Q: The target is a bacterial ABM domain-containing protein.

Target sequence: MDGMTYIAVHAVITPKPEHVEDVLSEMLGMVQGSRQEPGCLRYDLLRQDDAGTVRLHVQERYRDMEAVQAHRDSAHYKAYRAKAGDWFQEAPVVTVLEEIDVA

Starting minibinder: GSEDFSPEQKRERMAQIELLARRIAGLVRGMMARAGLDVESKRNQDTLEDAYEDLVRMIDRFYPDSDAAELGKLSPREQHQLALAALFQ

Co-folded model of the target and the binder:
């Protein structure tokens, strides 16, 4: 739609080695829940082996900031946040992006 | 984890975490305002309180060996990154 500015987000989550499966399981729930949100236009989960360290990448797109807030208010988001934070090796690295040419 | 912190140092550290989280929540508020949101609305105030609580937890968890003075010196880049994580993660 002309004039709309989507919000693209790339998140990198690095689980503690002993919690990779725990984080992955919760993030699969996030994928399913987020894709049901009307304002969440992309929520893709990717796994990277970074020289033996597992990093999980999430590529997200939201219609606008109202959609970002709806994501934060969702039951799946709250369930994820209640459990996952203790499992991370470091703070998630989040980048907000301008889409130049995307599919 | 804050090895060798006394009970007084732990209290001072937590007080500084709360102050830092309030400052960074101010950055989140600014991001929301620049995006056109009415930051005085109840919904957006609720979002800001949630972000503040997330920031307290993130700082405590990911800077476990930093005392109050070190937390007081957290760089603008680090604060901005935490604000992004609190709003968009």
């Amino acid at each position: 739609m002309d004039g709309m500015t989507y919000i693209a987000v790339h998140a990198v989550i690095t689980p503690k080695p002993e919690h990779v499966e725990d984080v992955l399981s919760e993030m699969l729930g996030m994928v399913q829940g987020s894709r049901q949100e009307p304002g969440c236009l992309r929520y893709d989960l990717l796994r990277q082996d970074d020289a033996g360290t597992v990093r999980l990448h999430v590529q997200e797109r939201y219609r606008d900031m109202e959609a970002v807030q709806a994501h934060r208010d969702s039951a799946h988001y709250k369930a994820y946040r209640a459990k996952a934070g203790d499992w991370f090796q470091e703070a998630p690295v989040v980048t907000v992006l301008e889409e130049i040419d995307v599919a | 984890g804050s090895e060798d912190f006394s009970p007084e140092q732990k209290r001072e550290r937590m007080a500084q975490i709360e102050l830092l989280a309030r400052r960074i929540a101010g950055l989140v508020r600014g991001m929301m305002a620049r995006a056109g949101l009415d930051v005085e609305s109840k919904r957006n105030q609720d979002t800001l309180e949630d972000a503040y609580e997330d920031l307290v937890r993130m700082i405590d968890r990911f800077y476990p060996d930093s005392d109050a003075a070190e937390l007081g010196k957290l760089s603008p880049r680090e604060q901005h990154q935490l604000a992004l994580a609190a709003l968009f993660q």

A: All structures and changes in binding here are computed, not measured.

Q: What happens to affinity when L37W/D54A/F62L is introduced into the binder?

A: Predicted affinity falls. On helix 2, A54 gives up the salt bridges to target R72 and R81, and L62 only grazes target V93, whereas phenylalanine lay against target F88, E90 and A91. Loop residue W37 keeps target M65 but trades E66 for Q69. The pose also shifts, so no single swap can be blamed. The start remains the baseline.

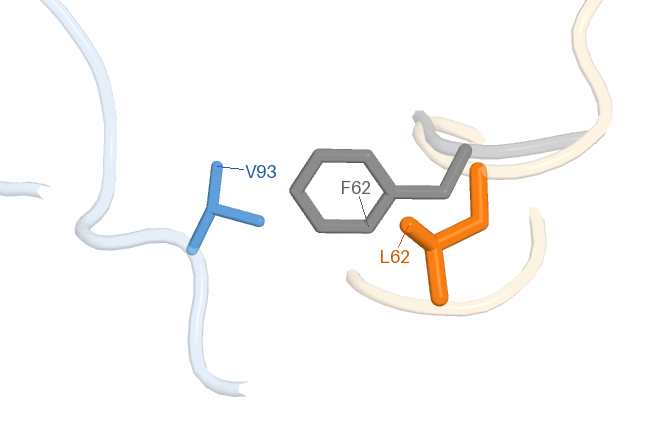
F62L near target V93, with the old binder laid onto the new pose; the old side chain is gray, the new one orange and target residues blue. Here and below, any dashes link polar atoms that lie close in one sampled model; a bond that most other predictions lack is treated as absent in the text.

Q: What does D50L/A51L/F62M do to the strength of the complex?

A: It weakens the modelled complex greatly. On helix 2, L50 removes a like charge near target D73 but finds no lasting partner, and L51 still only brushes target R72. M62 keeps target E90 and A91 but loses target F88, which may favor an aromatic neighbor.

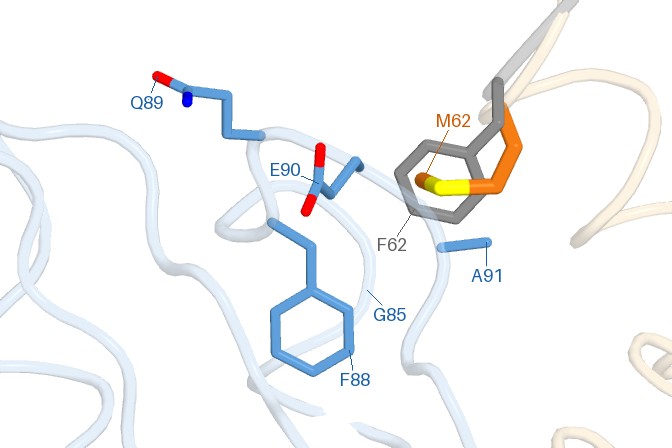
F62M with target G85, F88, Q89, E90 and A91.

Q: How would binding shift if the binder took on A51R/D54W/Q81I?

A: It is predicted to weaken sharply, with no reliable placement on the target. Plausibly, R51 brings positive charge toward target R72 just as D54's compensating negative charge disappears. On helix 4, isoleucine also cannot replace Q81's side-chain hydrogen bond to the backbone of target V94.

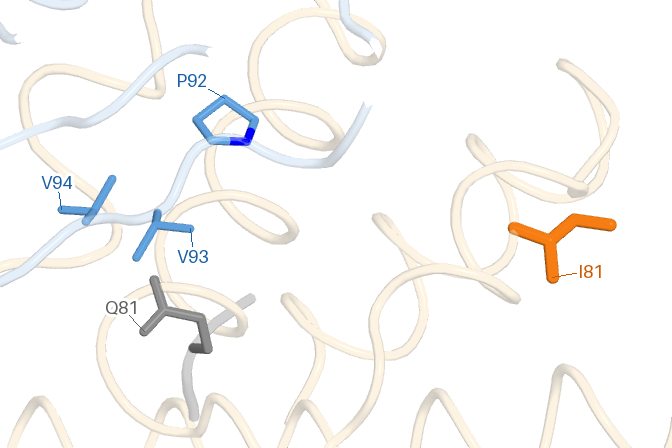
Q81I near target P92, V93 and V94, with the variant laid onto the earlier design's pose.

Q: Summarise the binding consequence of A85T.

A: Predicted binding is essentially unaltered. On helix 4, alanine hardly reaches target P92 and V94, while threonine rests against both and hydrogen-bonds to the P92 backbone. Binder D54 stops packing against target R81, which may offset that gain. The swap is not kept.

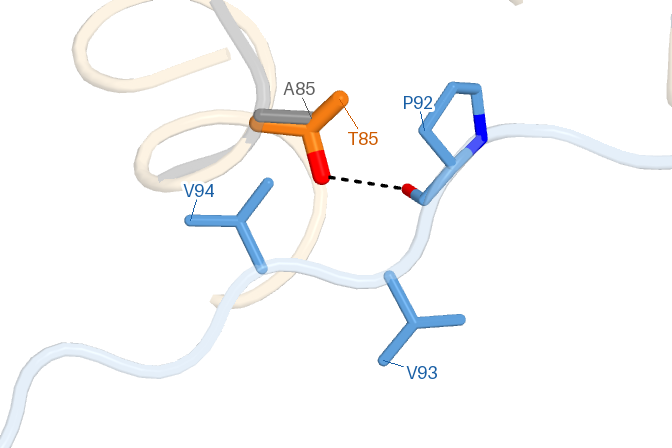
A85T with target P92, V93 and V94.

Q: What happens to affinity with F88L?

A: Computed affinity falls. Binder F88, in the loop after helix 4, sits against target V9, M65, V68 and V96. Leucine keeps V9 and V68 and picks up V94, but loses M65 and V96. This lone swap suggests that the hydrophobic patch is better filled by a broad ring.

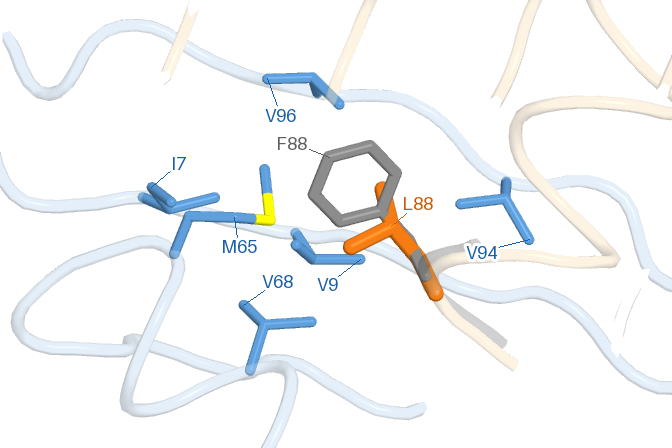
F88L with target I7, V9, M65, V68, V94 and V96.

Q: What does N44Y/T47N/Q81V do to the complex?

A: It weakens it severely in the prediction, leaving the pose uncertain. Binder N44 and T47, on helix 2, hydrogen-bond to target Q69, and Q81 to the backbone of target V94. Valine has no polar side chain to offer, and the other replacements may have the wrong reach.

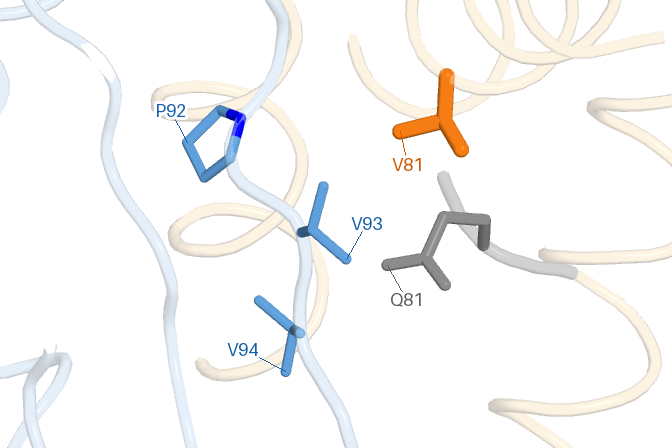
Q81V near target P92, V93 and V94, with the variant laid onto the earlier design's pose.

Q: How would binding shift with L37Q/R61Y/F62L?

A: It would be expected to weaken greatly, and no dependable pose emerges. Q37 puts a polar group where leucine meets target M65. On helix 2, Y61 lacks the charge for the salt bridge to target D86, and L62 removes the ring beside target F88. Any of these could contribute.

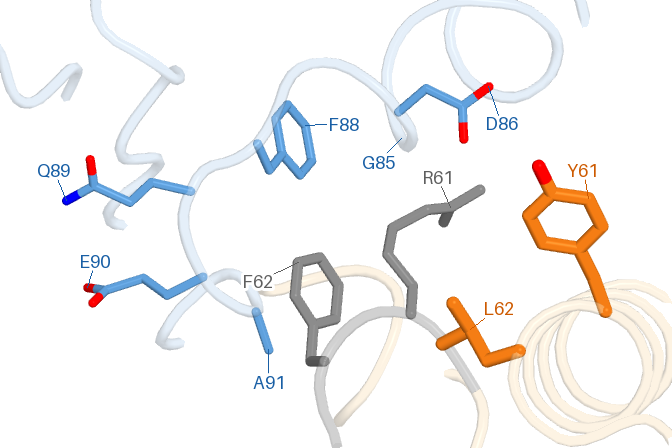
F62L and R61Y near target G85, D86, F88, E90 and A91, with the variant laid onto the earlier design's pose.

Q: Summarise the consequence of R43N/L87Q.

A: Predicted binding is much reduced, with no trustworthy pose. On helix 2, neutral asparagine cannot reproduce R43's salt bridges to target E66 and D73. On helix 4, glutamine probably suits hydrophobic target M65 less well than leucine does.

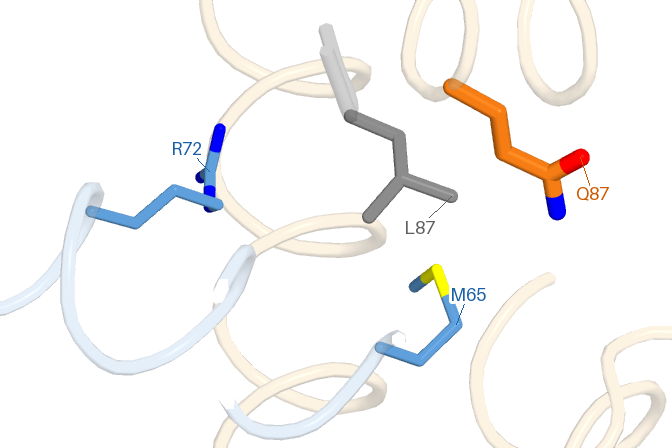
L87Q near target M65 and R72, with the variant laid onto the earlier design's pose.

Q: What happens to affinity with Q81K/L84F/L87W?

A: Predicted affinity falls steeply. Along helix 4, K81 loses the hydrogen bond to target V94, F84 moves from target V94 to V96, and W87 keeps target M65 while adding a backbone hydrogen bond to R72. Binder D54 loses its salt bridge to that arginine, so the larger rings may disturb the surrounding fit.

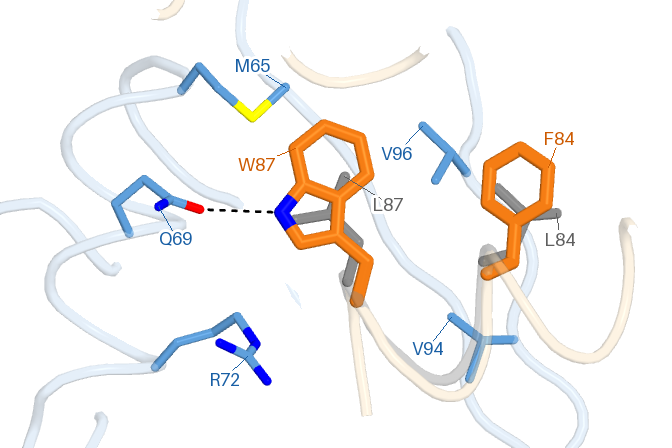
L87W and L84F with target M65, Q69, R72, V94 and V96.

Q: What does M32V/A86D/Q89A do to the complex?

A: It weakens the computed complex greatly, and the pose is doubtful. A89, at the binder's tip, removes the side chain that hydrogen-bonds to target Y80 and R81 and rests on P92. D86 adds bulk and charge where the binder's backbone bonds to target R72. V32 shortens a helix 1 residue that already scarcely reaches target M65 and Q69. Their separate effects are unknown.

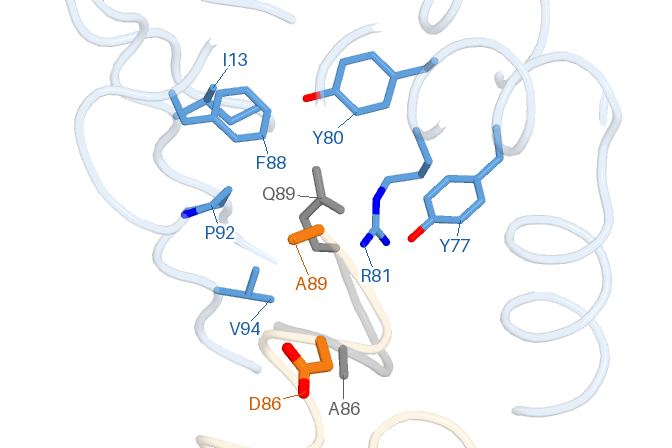
Q89A and A86D with target I13, Y77, Y80, R81, F88, P92 and V94.

Q: How would binding shift with M32F/P76E?

A: It is predicted to strengthen. F32 settles against target M65 and Q69, which methionine only skimmed, while E76, on helix 4, stays out of steady contact, as proline did. Binder T47 gains a hydrogen bond to target D73 and L84 reaches target V96, although binder L87 and F88 leave M65. The ring is the likelier cause, but it is not tested alone. This becomes the baseline.

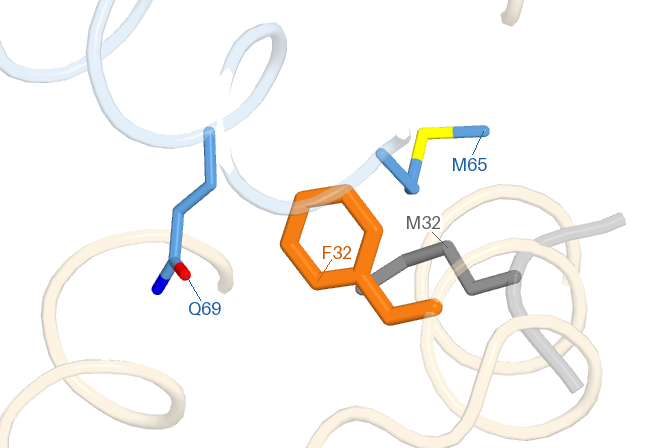
M32F with target M65 and Q69.

Q: Summarise the consequence of N44T.

A: Predicted binding is enhanced. Both asparagine and threonine hydrogen-bond to target Q69, so the contacts do not explain the gain. The less flexible threonine may make that bond at a lower cost. T44 joins the baseline.

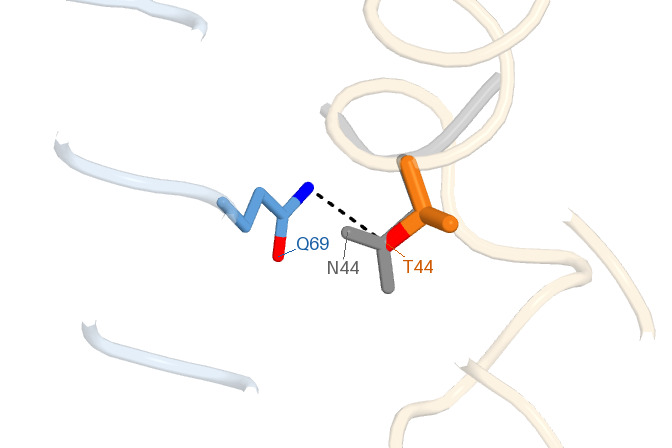
N44T with target Q69.

Q: What happens to affinity with D54A/A85V/A86Y?

A: Modelled affinity falls sharply. A54 loses the salt bridge to target R72. V85 leans on target P92, and Y86 lies against R72 and hydrogen-bonds to it. However, the backbone hydrogen bonds that both baseline alanines make to target R81 disappear. Small side chains may be what lets this end of helix 4 approach closely.

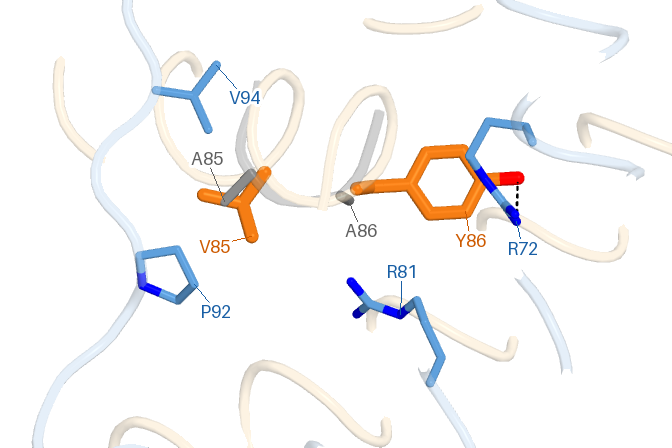
A86Y and A85V with target R72, R81, P92 and V94.

Q: What does S2V/A51I/S66L do to the complex?

A: It strengthens the predicted complex. I51 packs against target R72, which alanine hardly reached, and binder T47 now rests on target D73. Neither loop position, 2 or 66, makes steady target contact before or after. Isoleucine's branched shape may suit arginine's hydrocarbon stem, since leucine here made little contact, but neither is tested alone. All three swaps enter the baseline.

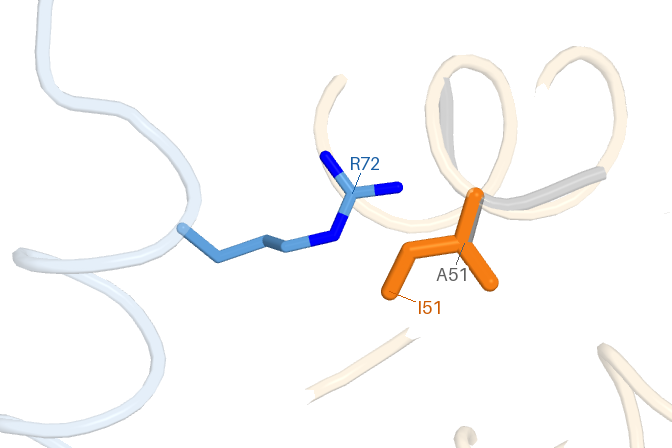
A51I with target R72.

Q: How would binding shift with L37I/D54A/M58F?

A: It would be expected to weaken. I37 keeps target M65 but loses E66 and Q69. A54 drops the salt bridge to target R72, although binder D50 forms one instead. F58, on helix 2, loses methionine's faint contact with target R81. Backbone hydrogen bonds from binder A85 and A86 to target R81 also go, so the cost may be spread across the interface.

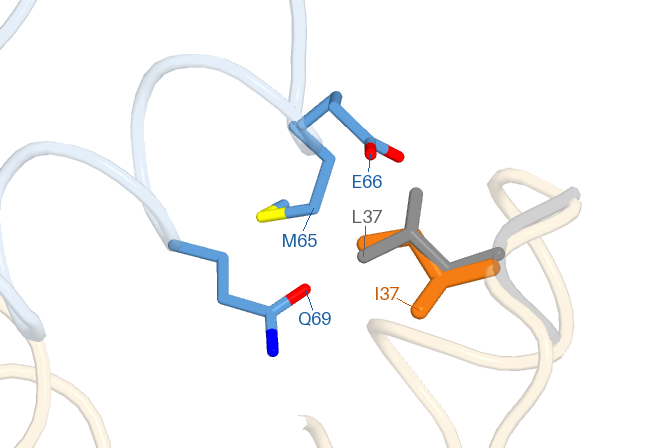
L37I with target M65, E66 and Q69.

Q: Summarise the consequence of M58K/F88L/Q89N.

A: Predicted binding is reduced. K58 finds no stable partner, and L88 loses target I7, Y62 and V96. The shorter N89 touches target I13 and P92, but gives up the hydrogen bond to Y80 and the backbone bonds to target Y43, E60 and H71. New salt bridges from binder D50 to target R72 and R81 apparently do not compensate. The baseline stands.

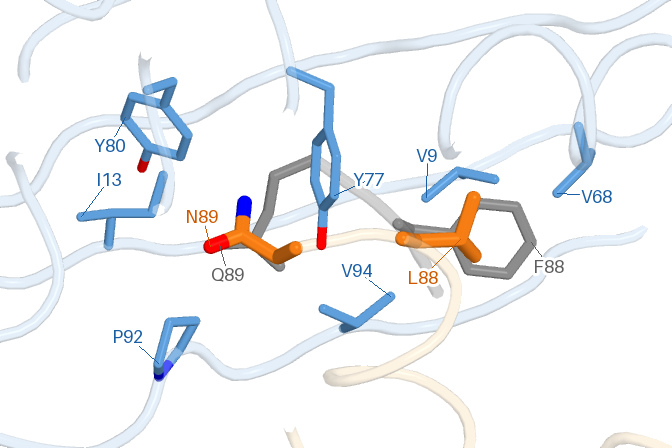
Q89N and F88L with target V9, I13, V68, Y77, Y80, P92 and V94.

Q: Which design comes out best overall?

A: The one carrying S2V/M32F/N44T/A51I/S66L/P76E. It is predicted to bind far better than the start, with a confidently modelled interface.

Final sequence: GVEDFSPEQKRERMAQIELLARRIAGLVRGMFARAGLDVESKRTQDTLEDIYEDLVRMIDRFYPDLDAAELGKLSEREQHQLALAALFQ

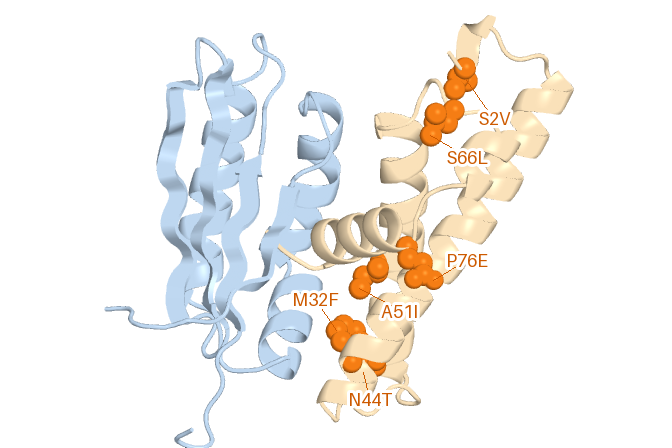
The whole final complex, with the target pale blue, the binder pale orange and side chains that differ from the start as orange spheres.

Q: What does this target want from a binder?

A: The predictions favor an aromatic ring at binder position 88, filling the patch around target I7, V9, Y62, V68, V94 and V96. Around it, they favor leucines at 84 and 87, small residues at 85 and 86 that leave room for backbone hydrogen bonds, and glutamine at 89 to reach target Y80. Binder F32 and L37 cover target M65, and F62 covers target F88, E90 and A91.

Along helix 2, they favor threonines at 44 and 47 for target Q69, isoleucine at 51 against target R72, and complementary charges: binder R43 with target D73, binder D54 with target R72, and binder R61 with target D86.

They disfavor removing those charges, shrinking the rings at 62 and 88, replacing binder Q81 or crowding the end of helix 4. Only F88L, N44T and the neutral A85T are assessed alone, so the other preferences are inferences from combined swaps.